Variants of a minibinder against a Streptomyces DUF5133 domain-containing protein

The target was a DUF5133 domain-containing protein from an unclassified Streptomyces.

Target sequence: MLHPTPGDLRAALSCYADAVIEDERHSTPDTVRRREDTAYTLCVMTGVNEVRQALHTADTLLRTGAPKVTTLPKGGRRSAPTRPKRTDTAAV

Starting binder sequence: SPLLFRFRYKFEFNLYQAILDSDTEEEADANMEKALEAFKKRYSDSIEAVEKMPGGRRKIRDMLENSMAEMRAQAPDILEAKAAANN

Structure prediction before any mutation:
Amino acid sequence: MLHPTPGDLRAALSCYADAVIEDERHSTPDTVRRREDTAYTLCVMTGVNEVRQALHTADTLLRTGAPKVTTLPKGGRRSAPTRPKRTDTAAV
Amino acid sequence: SPLLFRFRYKFEFNLYQAILDSDTEEEADANMEKALEAFKKRYSDSIEAVEKMPGGRRKIRDMLENSMAEMRAQAPDILEAKAAANN
């Protein structure tokens, strides 16, 4: 099984960021296509089918490919983010 | 915001390249500082635009500091992987 290299993933994230900024600055058929293409590339690289999940997965993969220095005993795990589930009693 | 999102990914890519251009952690630190200065210069207009927004100066400073810290922490293993690939 081939995994994207850290460099490939970082380049894909950088390209997607550029595409989003340009498309939101001045949307054209070209900028829309580039945004879609770079989002698709991220989705393929990360194995998901939605770009927001692809961004999250990409960040996780880059952290996993690093030596996990952010897991230092002192500051390893931040408080776990609470999912919306914790506020279900405030139902709307 | 889209601009802050772009800054983080672009900057971290530039820092990653700066580390790859280095052979030691000391060189990587110097090259990362150079990349930081180059990034600020290249994107000065875009940075200024964000800094004019409420809380923008702090958001830019935090992003740059956090990315520097994260990539500095990763540098030893990036350099090790580079050395292994080069034999």

All complexes were modeled, and the binding outcomes drawn from them are predictions, not measurements.

The first step, Arg6Ala in binder helix 1, greatly strengthened predicted binding. Arg6 had lain against target Ala17 and Ile21 and formed a salt bridge with Asp18. Alanine gave up the bridge but kept the nonpolar contacts and added target Val20. The binder shifted, bringing Leu3, Phe7 and Tyr9 against target Glu24, Ile21 and Asp59, respectively, while Phe5 and Tyr9 left target Ala17 and Glu12 parted from target Arg10. A small side chain probably fitted this hydrophobic patch better. The variant became the working design.

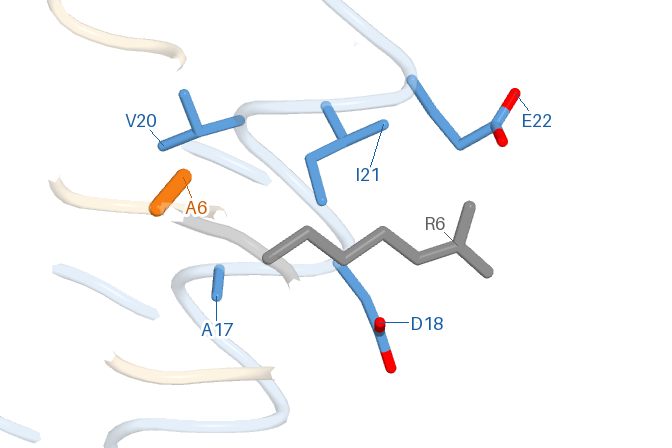
Arg6Ala with target Ala17, Asp18, Val20 and Ile21, showing the old side chain in gray, the new one in orange and target residues in blue. Only one of the repeated predictions is pictured each time, with dashes for its possible hydrogen bonds; the text follows the consensus of the predictions, so the two can differ.

Carrying Phe5Glu, Phe13Tyr and Glu70Leu, the binder formed a stronger predicted interaction than the working design. Position 5 exchanged packing against target Tyr16 and Leu55 for a salt bridge with Arg52. Tyr13 covered target Arg10, Ala11 and Ser14 as phenylalanine had, and position 70 in helix 4 lost its bridge to target Arg63. As the binder moved, Glu12 regained target Arg10 and Tyr9 left target Asp59. All three mutations were kept, although none could be credited alone.

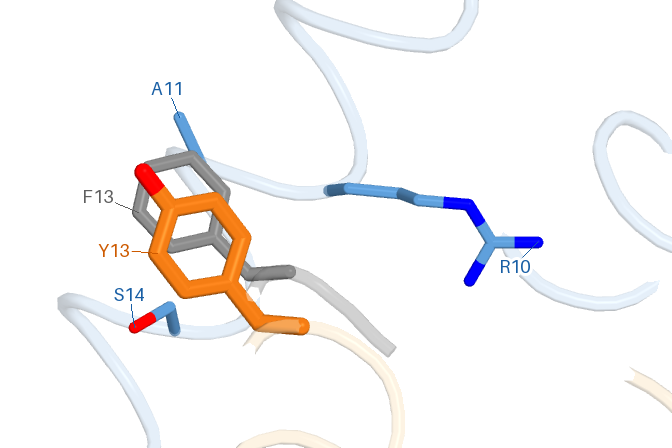
Phe13Tyr with target Arg10, Ala11 and Ser14.

Gln74Met, in helix 4, was predicted to be binding-neutral. Glutamine had hydrogen-bonded to target Arg10 and the backbone of target Leu62, whereas methionine only grazed them, and the salt bridge from binder Glu12 was also lost. These polar contacts appeared to add little net strength. Gln74 was retained.

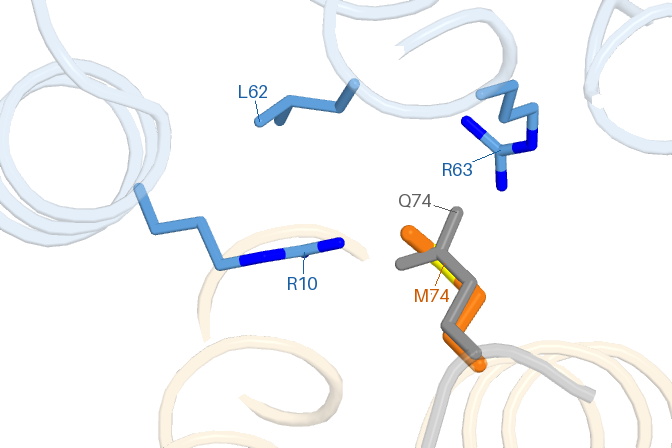
Gln74Met with target Arg10, Leu62 and Arg63.

Of the working design and its Leu70Tyr variant, neither was the better predicted binder. Leucine had made no lasting contact, while tyrosine rested on target Arg63 and hydrogen-bonded to the backbone of target Leu62. The accompanying shift broke the hydrogen bonds of binder Gln74 and the salt bridge of binder Glu12, possibly offsetting the new contacts. The mutation was set aside.

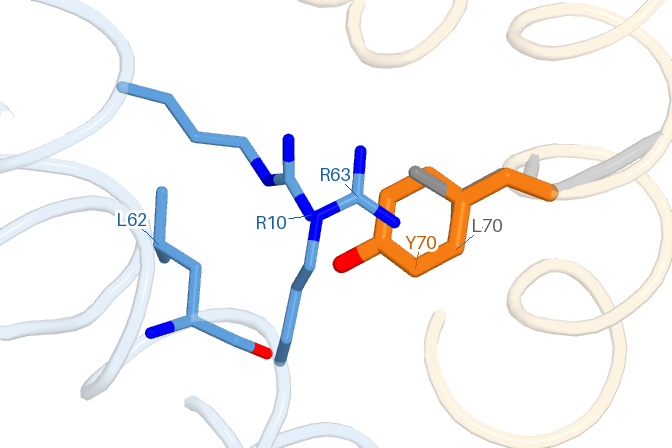
Leu70Tyr with target Arg10, Leu62 and Arg63, the old binder superimposed on the new pose.

The predicted outcome for Tyr43Ile, relative to the working design, was a wash. The tyrosine had reached target Ile21 from a binder loop; with isoleucine, that contact lapsed and the binder shifted. Helix 1 also covered Ile21, which may have made the loop contact dispensable. Tyr43 stayed.

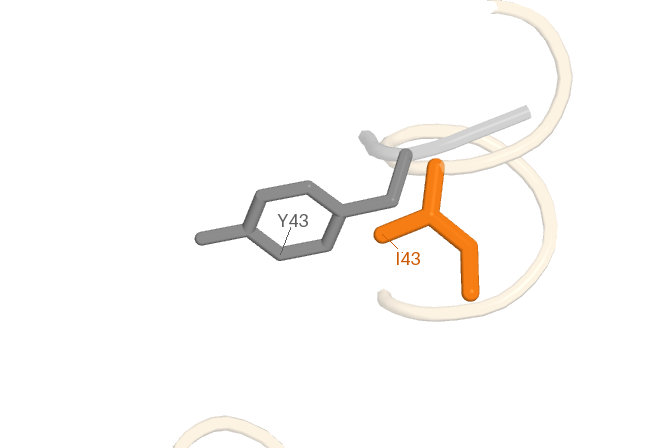
Tyr43Ile, the old binder superimposed on the new pose, with no target residue near enough to draw.

Arg42Pro, in the same loop, strengthened predicted binding and entered the working design. Neither residue held a steady contact with the target, but binder Tyr9 gained packing against target Ala17, and binder Lys10 against target Ser14 and Ala17. Proline restricts the backbone and may have helped seat helix 1 indirectly, although the contacts did not establish a mechanism.

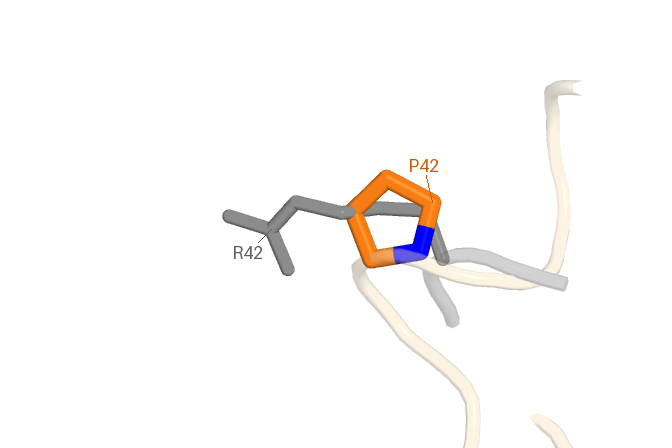
Arg42Pro, with no target residue near enough to draw.

With Pro2Glu, Glu5Thr and Arg8Tyr in helix 1, the binder formed a weaker predicted interaction than the working design. Pro2 had only brushed the target; Glu2 paired with target Arg35 but sat near the like charge of target Glu24. Positions 5 and 8 lost their salt bridges to target Arg52 and Asp59 and made nothing in their place. Binder Tyr9 traded target Ala17 for Asp59, and Lys10 lost its packing against target Ser14. Both the missing bridges and charge repulsion were plausible causes, and the set was dropped.

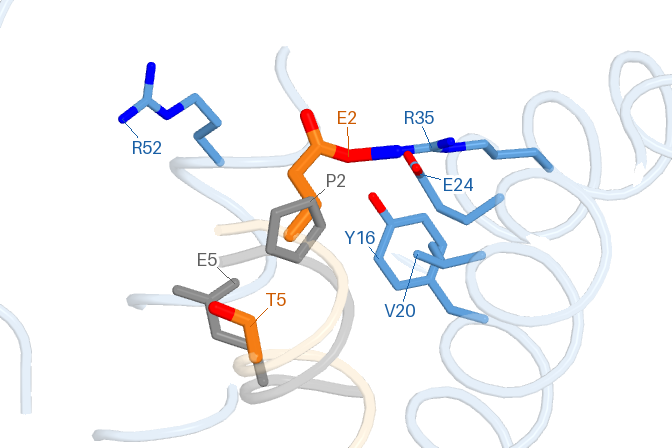
Pro2Glu and Glu5Thr with target Tyr16, Val20, Glu24, Arg35 and Arg52.

The combination of Pro2Asn, Leu3Met and Ile78Leu was neutral for predicted binding. Asn2 added a hydrogen bond to target Glu24, Met3 lay against target Ile21 and Glu24 as leucine had, and position 78 in helix 4 remained unengaged. The interface changed little, and the working design stood.

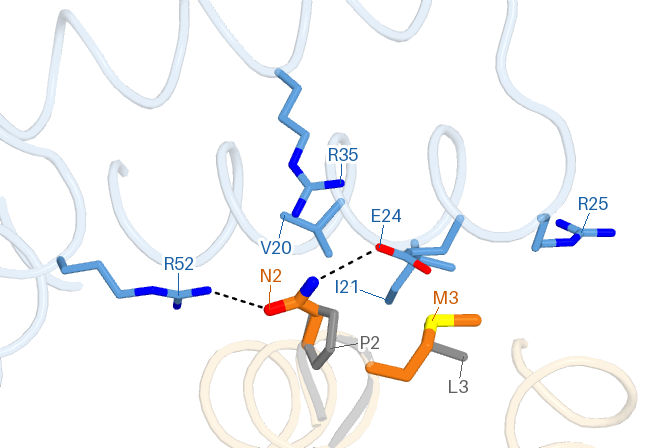
Leu3Met and Pro2Asn with target Val20, Ile21, Glu24 and Arg35, the old binder superimposed on the new pose.

Leu70Tyr was tried again, now alongside Pro42, and neither it nor the working design was predicted to bind better. Unlike leucine, the tyrosine leaned on target Arg63, this time with a hydrogen bond to target Arg10. Added contact at this position again brought no evident benefit, and Leu70 remained.

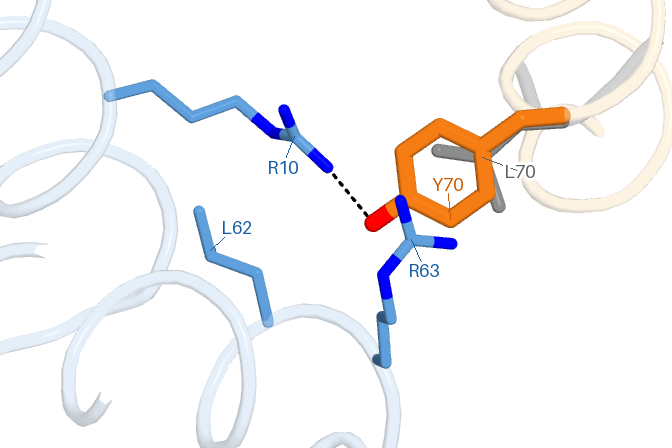
Leu70Tyr with target Arg10, Leu62 and Arg63.

The predicted outcome for Glu12Met, Tyr13His and Tyr16Gln together was a large loss against the working design. All three helix 1 positions had engaged target Arg10. Met12 replaced the salt bridge with a contact to target Thr64, His13 kept only target Ser14, and Gln16 hydrogen-bonded to target Arg10 but left Gly7. The binder shifted, and helix 4 released Arg10 in favor of target Arg63 and Thr64. Disrupting the acidic and aromatic groups around this arginine probably caused the loss, though no mutation was isolated. None was kept.

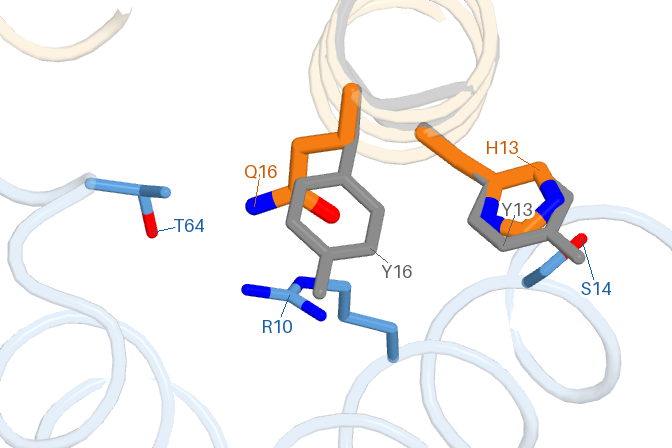
Tyr13His and Tyr16Gln with target Arg10, Ser14 and Thr64, the old binder superimposed on the new pose.

Gln74Gly left predicted binding essentially as it was. Removing the side chain eliminated the hydrogen bonds to target Arg10 and the Leu62 backbone. As with methionine, the result suggested that they were dispensable. The working design was unchanged.

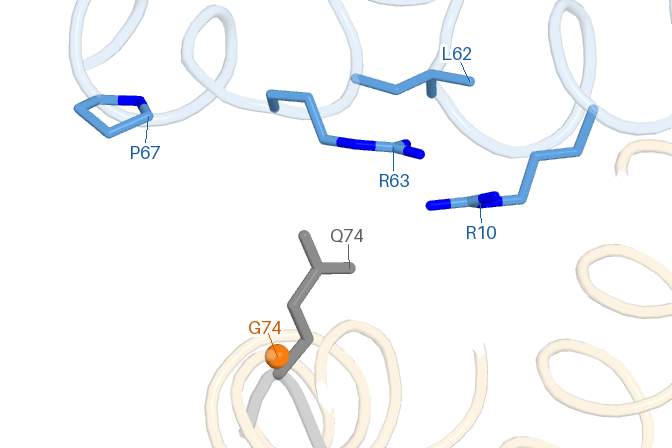
Gln74Gly with target Arg10, Leu62, Arg63 and Pro67.

Carrying Leu3Asn near the start of helix 1, the binder matched the working design in predicted strength. Asparagine stayed against target Glu24 but lost leucine's contact with target Ile21, so a hydrophobic residue did not seem necessary here. The mutation was not adopted.

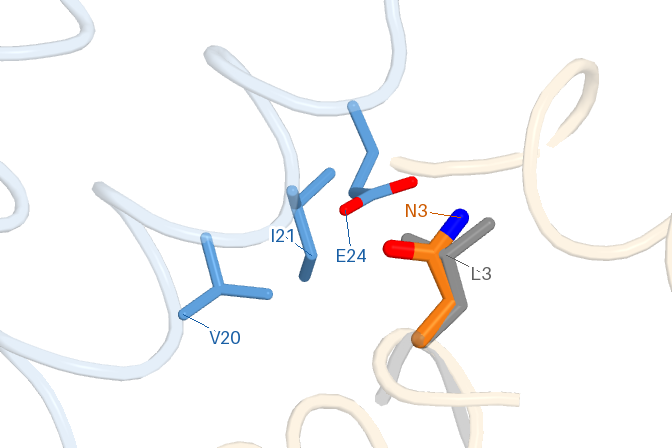
Leu3Asn with target Val20, Ile21 and Glu24.

The step combining Pro2His, Phe7Leu and Gln17Leu was computed to be binding-neutral. His2, like proline, only skimmed the target, and position 17 had no steady partner before or after. Leu7 met target Ile21 more lightly than phenylalanine had, and binder Leu3 left target Glu24. This looser packing was apparently tolerated, but the set was not carried forward.

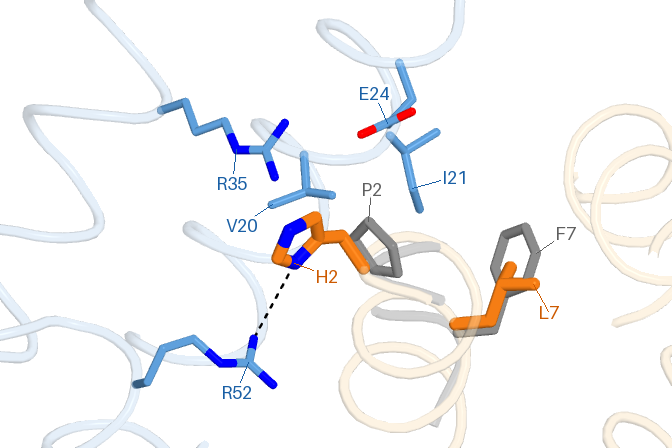
Pro2His and Phe7Leu with target Val20, Ile21, Glu24, Arg35 and Arg52.

Between the working design and the Ile78Tyr variant, the predictions favored neither. Where isoleucine had made no lasting contact, tyrosine extended from helix 4 to target Pro6 and Pro67 and hydrogen-bonded to target Arg10. The contacts did not explain the lack of a gain. Ile78 was retained.

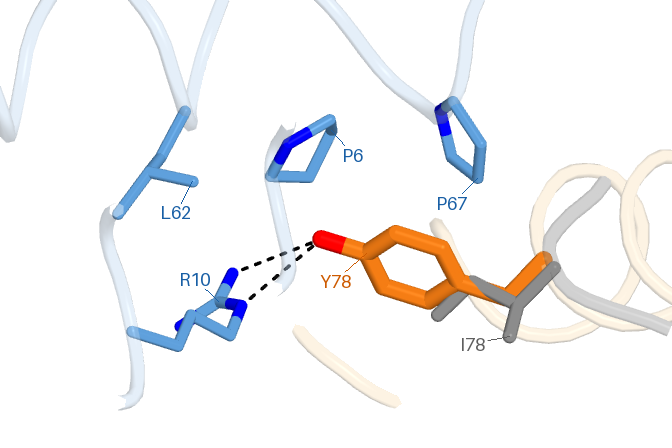
Ile78Tyr with target Pro6, Arg10, Leu62 and Pro67.

For Lys10His, Tyr16Arg and Leu70Glu, the predicted outcome against the working design was a large loss. The variant could not be placed reliably on the target, so its contacts were unknown. Lys10 had formed a salt bridge with target Asp18, hydrogen-bonded to Ser14 and lain across Ala17, a role that the shorter, mostly uncharged histidine would probably fill poorly. Arg16 may also have been repelled by target Arg10. Glu70 had been tolerated in earlier designs and seemed a less likely cause. The set was discarded.

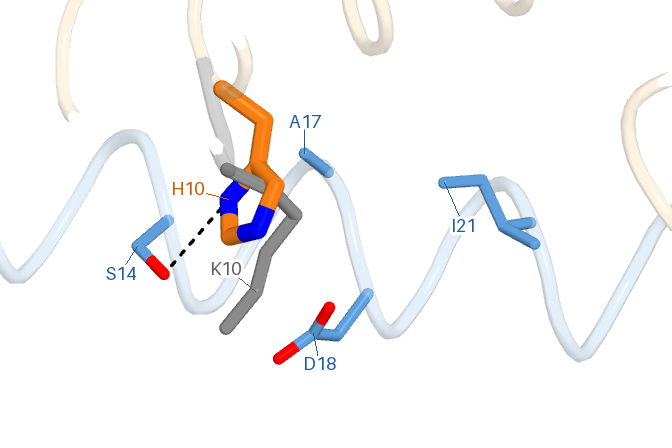
Lys10His with target Ser14, Ala17, Asp18 and Ile21.

Pro2Glu, Ser46His and Gln74Glu together weakened predicted binding. In helix 3, His46 pressed against target Ile21 and Arg25, which serine had only grazed, and hydrogen-bonded to Arg25. Glu74 replaced glutamine's hydrogen bonds with a salt bridge to target Arg10. Glu2 again paired with target Arg35 while lying close to Glu24. Its presence in two unfavorable variants pointed to repulsion, although it was never tested alone. These mutations were dropped.

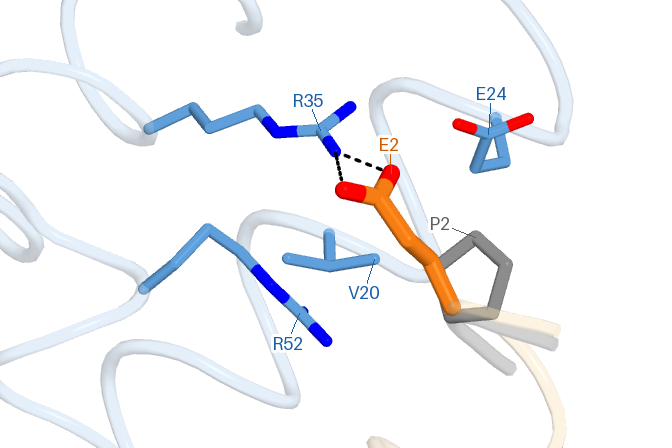
Pro2Glu with target Val20, Glu24, Arg35 and Arg52.

Tyr16Ser left predicted binding about the same and was not adopted. Tyrosine had covered target Gly7 and Arg10, whereas serine scarcely reached Arg10. The ring thus appeared dispensable, suggesting that its removal alone did not account for the large losses in the combinations containing Gln16 or Arg16.

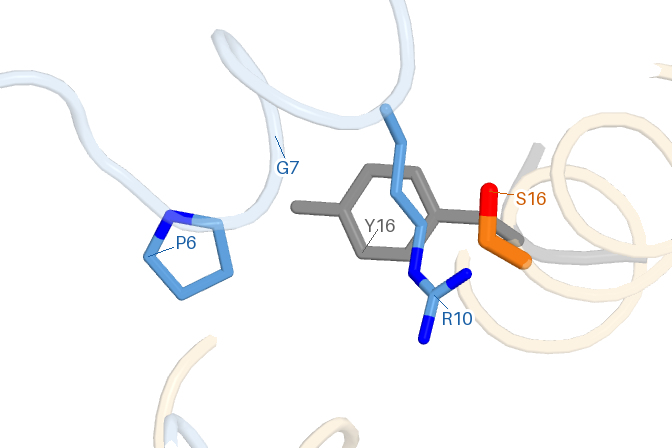
Tyr16Ser with target Pro6, Gly7 and Arg10.

The best design of the series carried Phe5Glu, Arg6Ala, Phe13Tyr, Arg42Pro and Glu70Leu. It was predicted to bind far better than the starting design, and its interface was modeled with confidence.

Final binder sequence: SPLLEAFRYKFEYNLYQAILDSDTEEEADANMEKALEAFKKPYSDSIEAVEKMPGGRRKIRDMLENSMALMRAQAPDILEAKAAANN

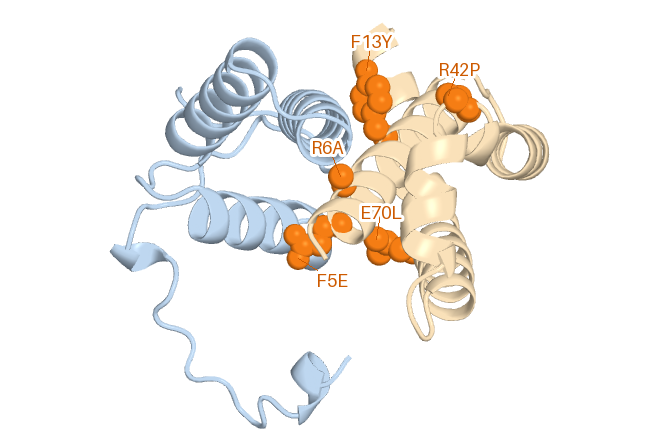
The final complex, with the target in pale blue, the binder in pale orange and side chains that differ from the start as orange spheres.

Overall, the predictions favored an interface carried by binder helix 1. The clearest preferences, each shown by a single mutation, were a small nonpolar residue at position 6, facing target Ala17, Val20 and Ile21, and proline at loop position 42. Combined mutations gave less direct support for Lys10 against target Ser14 and Asp18, for an acid at 12 and a large aromatic residue at 13 around target Arg10, and for Glu5 and Arg8 opposite target Arg52 and Asp59. Binder Tyr9 lay against target Leu13, Ala17 and Leu55 but was never varied.

Binder positions 3, 7, 43, 70, 74 and 78 tolerated substitution, as did position 16 with serine, and extra contacts from helix 4 brought no predicted gain. The predictions disfavored arginine at position 6 and, more tentatively, an acid at position 2 near target Glu24, a positive charge at position 16 near target Arg10, histidine in place of Lys10, and the removal of several charged or aromatic helix 1 contacts at once.